Engineer: The target is a HicB family antitoxin from a type II toxin-antitoxin system of Halomonadaceae. Its sequence is: MKANVLEYKGYQGSIEVSLEDNVLHGKILHIVDLVTFEARTPEGLREAFEQEVDEYLAFCEEEGVAPDKPFSGTFNVRVGPDIHKRLAMAASRAGKSLNVTVTQVLEKWLDDCPQGFEVLHRHTHEHRVVRIDDEYMGAMALTTRKAPTQPKVLLQ

The starting minibinder, of 63 residues, is: GEEEEREILRALEEAERSPEAAEALFRLNGEFERRGLLSDSFVLRASRRIREIRRAYREARRQ

The two are predicted to dock like this:
Amino acid sequence: MKANVLEYKGYQGSIEVSLEDNVLHGKILHIVDLVTFEARTPEGLREAFEQEVDEYLAFCEEEGVAPDKPFSGTFNVRVGPDIHKRLAMAASRAGKSLNVTVTQVLEKWLDDCPQGFEVLHRHTHEHRVVRIDDEYMGAMALTTRKAPTQPKVLLQ
Amino acid sequence: GEEEEREILRALEEAERSPEAAEALFRLNGEFERRGLLSDSFVLRASRRIREIRRAYREARRQ
Repeated sequence: MKANVLEYKGYQGSIEVSLEDNVLHGKILHIVDLVTFEARTPEGLREAFEQEVDEYLAFCEEEGVAPDKPFSGTFNVRVGPDIHKRLAMAASRAGKSLNVTVTQVLEKWLDDCPQGFEVLHRHTHEHRVVRIDDEYMGAMALTTRKAPTQPKVLLQ
Repeated sequence: GEEEEREILRALEEAERSPEAAEALFRLNGEFERRGLLSDSFVLRASRRIREIRRAYREARRQ
């Protein structure tokens, strides 16, 4: 099945079915604000999505507020107190902010595991071969561009 | 849950009187939805109301 997303003016929209409400609906993806749209037909859904993006942007402009954009670089997670403390203490030891420390951890993970968890353990020790097939590479941001290493941050 | 949904409903009433409150509602609604604190049917109903409020403000400005 091909990817089922709507695209318009740099926004993506999801496509879902609500049997309870007997409608097709979706929301603007990858932003924090919840902006939704709905219609009774697939063609109507695309039209509703495009109209909703236009109206959202117009409302923000008229109110003098920057519209939320996808992939802003800001998102929220709850990691629990133990992980939070361990990251904060590691950041302090390194003379870095928590944000910088977290960013570096995420960059490292993406470089090591571009294809995600399903492929990770199969290719951890063979990071150099991840360039063989884009399907393999889906979730790994390279696993590495250099000689593979043991999980040196965690276990070594 | 029911408490978060009541908070959204109160915010909707405030949004009818203030464009700033209407703008803030997108963020509050999104925050609760991301945390799984709103039912799917509530999200659809609240979103319809938010659209109506936004459109009313835009129509008032065109006049």

What is the site like?

Analyst: It is largely acidic, spanning target strands that include Thr36 and Glu38, a loop bearing Leu34, and a helix with Phe59 and Glu63. Binder helices 2 and 3 face it. All structures and outcomes here are model predictions, untested by experiment. Each step makes one or more swaps in the template, the best binder so far.

Engineer: Is E33D a help, a hindrance, or neither?

Analyst: A predicted hindrance. On helix 2, Asp33 keeps glutamate's salt bridge to target Lys27 and contact with Leu34, but contacts elsewhere go, including binder Phe26's backbone hydrogen bond. The shorter reach may strain the fit.

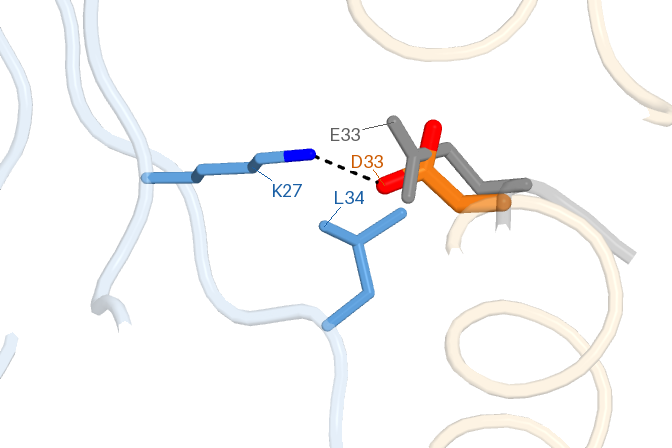
E33D beside target Lys27 and Leu34, with the old side chain gray, the new one orange and target residues blue. Here and below, any dashes link polar atoms that lie close in one sampled model; only those that persist from model to model count as bonds in the text.

Engineer: Does R27F+L44T improve complementarity?

Analyst: No, predicted binding worsens. In the template, Arg27 pairs with target Asp33, and Leu44 rests against target Asp21 and His25. The variant cannot be placed reliably, and neither swap can be blamed alone.

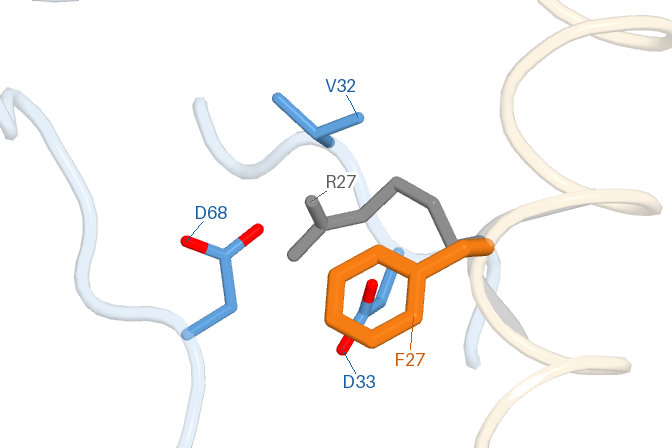
R27F overlaid on the template's pose, with target Val32, Asp33 and Asp68.

Engineer: Does R61Y improve recognition of the target?

Analyst: No, modelled recognition is far worse. Arg61, on helix 3, touches target Glu62 and pairs with Glu63. With tyrosine the pose is uncertain, plausibly because that charge pairing is gone.

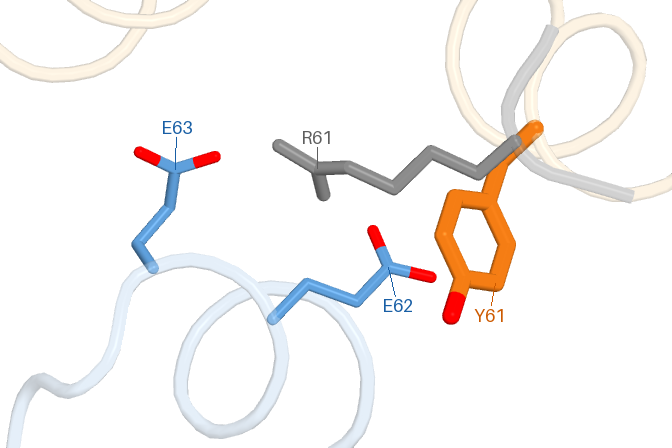
R61Y with target Glu62 and Glu63.

Engineer: Does N29W leave binding intact?

Analyst: Yes, and predicted binding improves greatly. On helix 2, Asn29 touches target Leu34; tryptophan keeps that contact and adds a hydrogen bond to its backbone. The pose shifts, shedding some helix 2 contacts while binder Arg48 gains a salt bridge to target Asp21, so the benefit may be partly indirect. Trp29 enters the template.

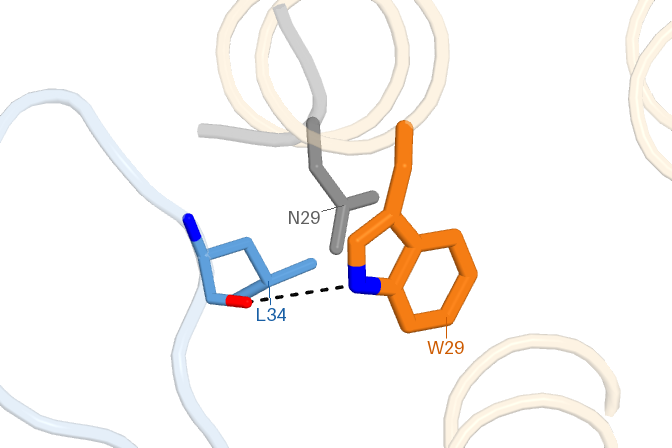
N29W with target Leu34.

Engineer: How does R48K+R51N look for binding?

Analyst: Very poor; computed binding deteriorates sharply, with no dependable pose. Both helix 3 arginines pair with target Glu38; Arg48 also reaches target Asp21, and Arg51 hydrogen-bonds to target Thr36. Lysine keeps its charge and asparagine is short and neutral, but their effects cannot be separated.

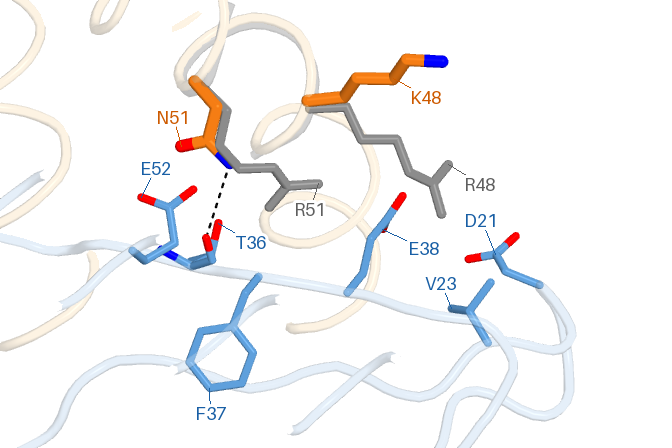
R48K+R51N with target Asp21, Val23, Thr36, Phe37, Glu38 and Glu52.

Engineer: What does G30A do to the strength of the complex?

Analyst: It is predicted to strengthen it. Gly30 only grazes target Leu34, whereas alanine rests against target Asp33. The methyl group may fill a small gap and steady helix 2. The swap is kept.

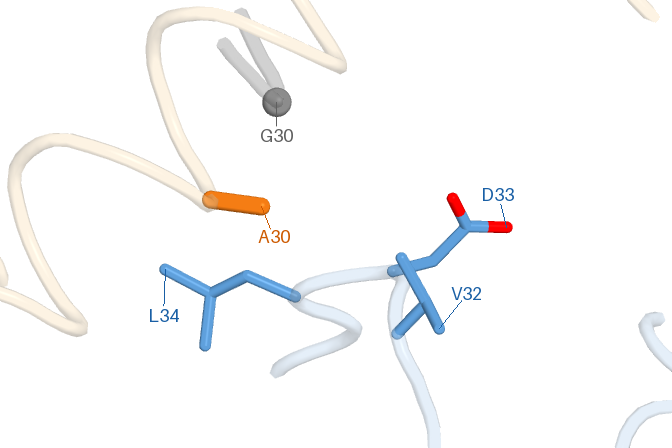
G30A with target Val32, Asp33 and Leu34.

Engineer: What is your verdict on R48Y?

Analyst: A major hindrance, by prediction. Arginine bridges target Asp21 and Glu38, while tyrosine finds no lasting contact. Gains elsewhere apparently cannot replace a positive charge between those acids.

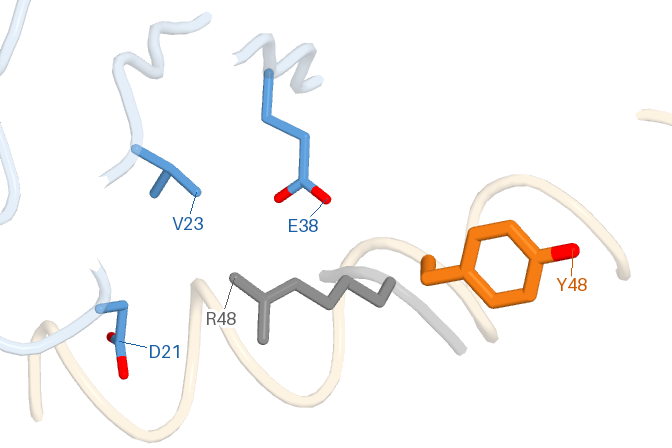
R48Y with target Asp21, Val23 and Glu38.

Engineer: Does R51I improve the fit at the interface?

Analyst: No, expected binding is far worse, and the pose is unresolved. Arg51 lies against target Phe37 while bonding to Thr36 and Glu38. Isoleucine's side chain can make neither polar interaction, which probably explains the loss.

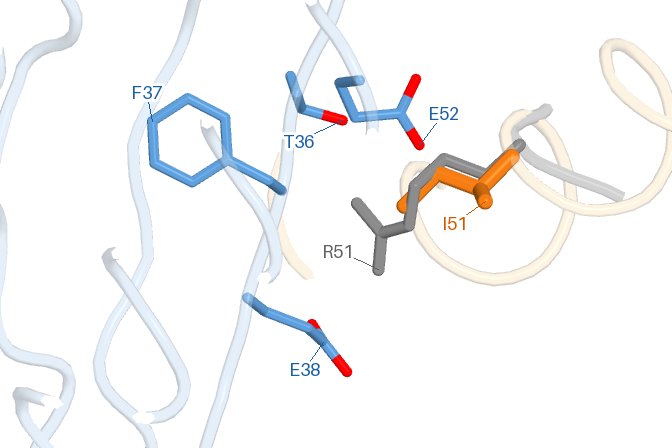
R51I with target Thr36, Phe37, Glu38 and Glu52.

Engineer: Does R61E confer better recognition?

Analyst: No, predicted recognition worsens greatly. Contact with target Phe59 survives, but the salt bridge to target Glu63 gives way to neighbouring negative charges, which likely repel.

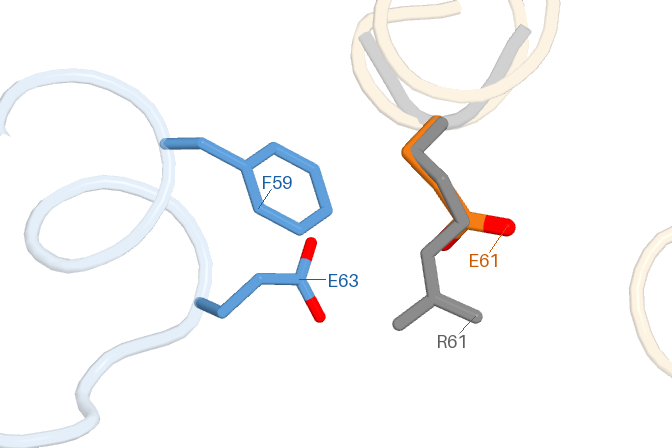
R61E with target Phe59 and Glu63.

Engineer: Does R45S leave binding intact?

Analyst: Yes, essentially untouched in the model. Neither residue holds a steady target contact from this helix 3 position at this step. The template retains Arg45.

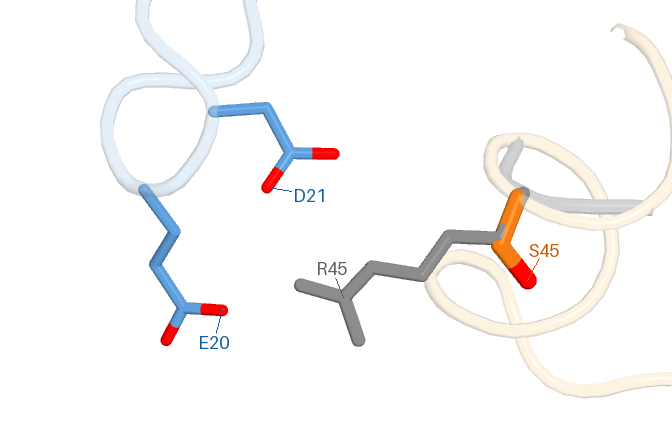
R45S with target Glu20 and Asp21.

Engineer: How does W29Y+R51V look?

Analyst: Very poor; predicted binding falls steeply, and placement is unreliable. The pair shrinks the ring that meets target Leu34 and removes the arginine serving target Thr36 and Glu38. Given R51I, the second swap could suffice, so tyrosine's effect is unknown.

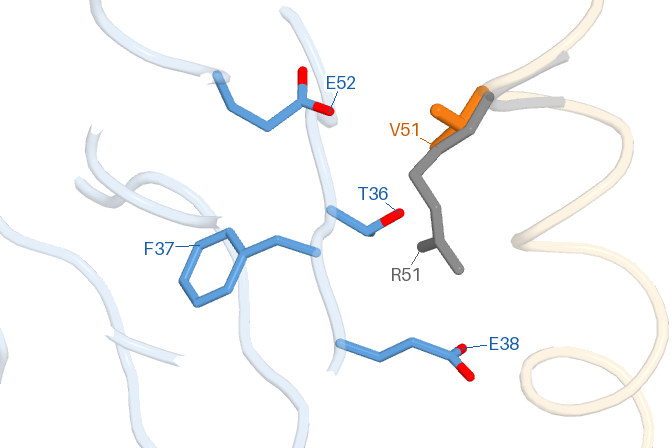
R51V overlaid on the template's pose, with target Thr36, Phe37, Glu38 and Glu52.

Engineer: What does R34W+R61M do to the complex?

Analyst: It weakens it greatly in the prediction. The pose shifts, and binder position 34 trades a hydrogen bond to target Val32's backbone for contact with target Arg145 and Lys146. Met61 still touches target Phe59 but cannot pair with Glu63. That echoes the other position 61 swaps, though either change may contribute.

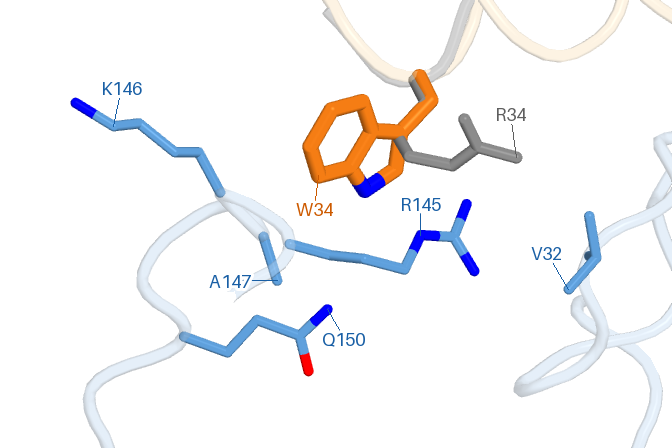
R34W with target Val32, Arg145, Lys146, Ala147 and Gln150.

Engineer: Is R54L a help, a hindrance, or neither?

Analyst: A large predicted hindrance, leaving no trustworthy pose. From helix 3, Arg54 hydrogen-bonds to the backbone of target Leu34. A leucine side chain has no donor, so an anchor is probably lost.

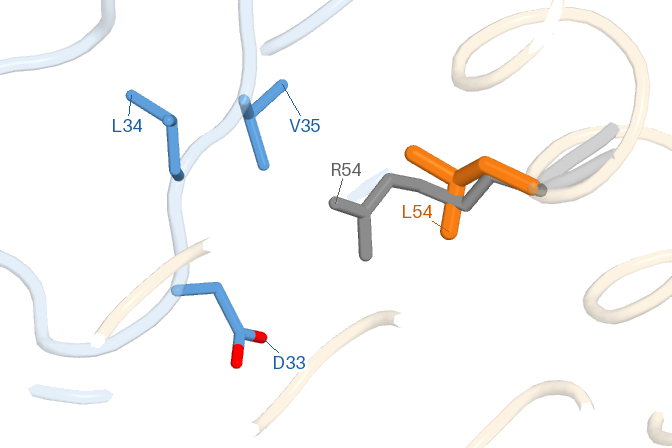
R54L overlaid on the template's pose, with target Asp33, Leu34 and Val35.

Engineer: Does R34S improve complementarity?

Analyst: No, computed binding is about unchanged. Serine gives up the hydrogen bond from helix 2 to target Val32 without a stable replacement, suggesting that bond is dispensable. The template keeps Arg34.

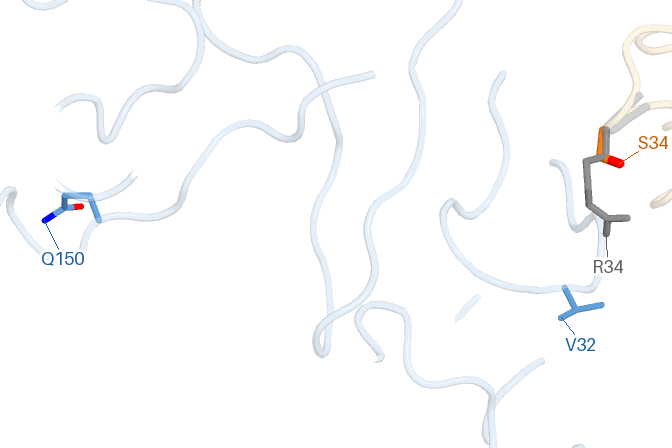
R34S with target Val32 and Gln150.

Engineer: Does S47G+I50V improve recognition?

Analyst: Yes, predicted recognition improves, and both helix 3 swaps are kept. Ser47 rests on target Thr36, which glycine hardly brushes; position 50 has no persistent target contact either way. Binder Arg51 gains packing on Thr36 and a hydrogen bond to its backbone, while losing packing on target Glu38. Glycine may make room for it, but neither swap is isolated.

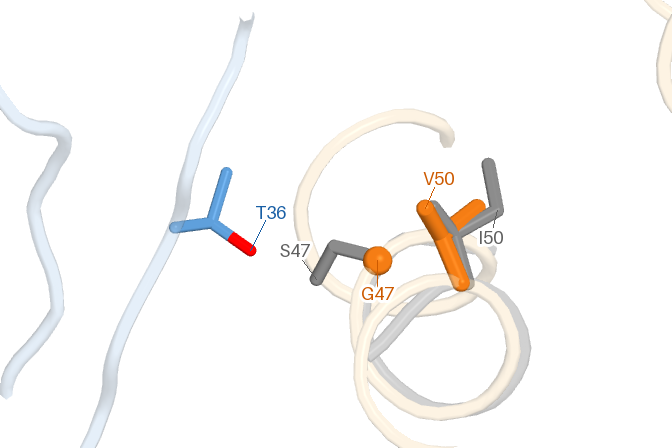
S47G+I50V with target Thr36.

Engineer: Does E33Y+R58E leave binding intact?

Analyst: No, it severely impairs modelled binding. Tyr33 still touches target Lys27 and Leu34 but loses the salt bridge to the lysine. Glu58, on helix 3, stays against target Phe59 but puts a negative charge near target Glu55, arginine's former partner. Either lost pairing could matter.

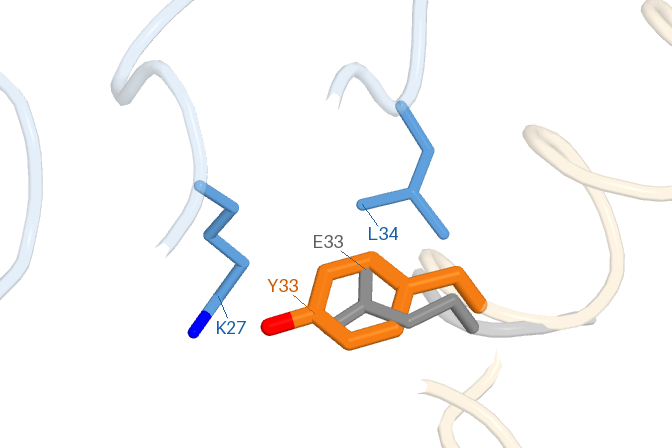
E33Y with target Lys27 and Leu34.

Engineer: How does R51Y look for binding?

Analyst: Very poor; expected binding drops sharply, with no settled pose. Tyrosine offers bulk and a hydroxyl, but presumably cannot reproduce arginine's hydrogen bonds to target Thr36 together with its salt bridge to Glu38.

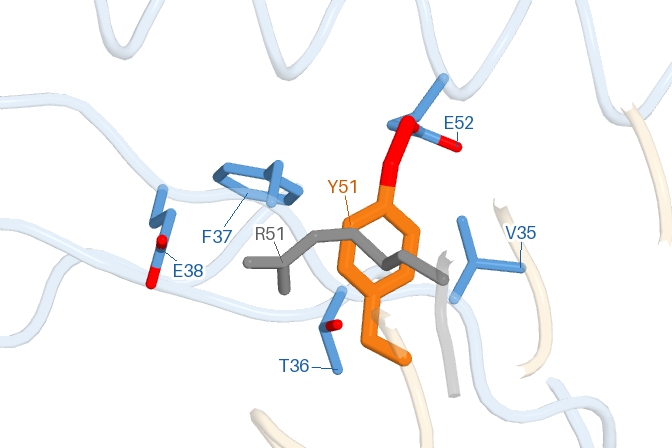
R51Y with target Val35, Thr36, Phe37, Glu38 and Glu52.

Engineer: Which design comes out best?

Analyst: The one carrying N29W+G30A+S47G+I50V, predicted to bind far better than the start, with a confidently modelled interface: GEEEEREILRALEEAERSPEAAEALFRLWAEFERRGLLSDSFVLRAGRRVREIRRAYREARRQ

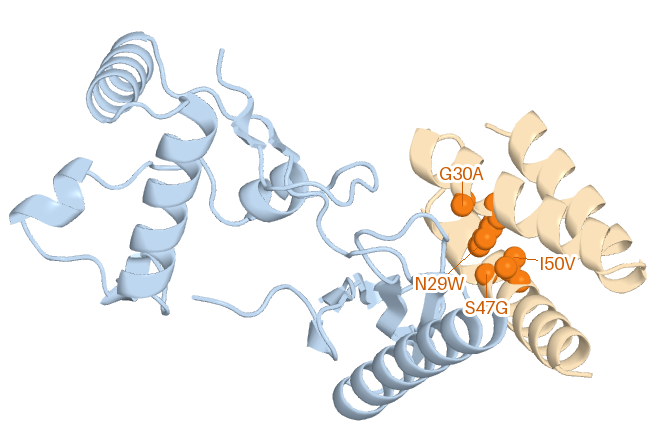
The final complex, with the target pale blue, the binder pale orange and side chains that differ from the start as orange spheres.

Engineer: What does this target want from a binder?

Analyst: The predictions favor arginines along helix 3, whose reach, charge and hydrogen bonding seem to suit this acidic surface. Single swaps support binder Arg48 at target Asp21 and Glu38, Arg51 at target Thr36 and Glu38, Arg54 at target Leu34's backbone, and Arg61 at target Glu63. Evidence for binder Arg58 comes only from a paired swap.

On helix 2, they favor a large aromatic Trp29 against target Leu34, a small Ala30, and Glu33 rather than the shorter aspartate opposite target Lys27. On helix 3, the smaller Gly47 and Val50 are favored as a pair. Binder positions 34 and 45 tolerate serine when tried, although Arg45 pairs with target Glu20 and Asp21 in the final model.

The predictions argue against acidic side chains facing the target's acids, and against replacing the anchoring arginines with aromatic or aliphatic residues.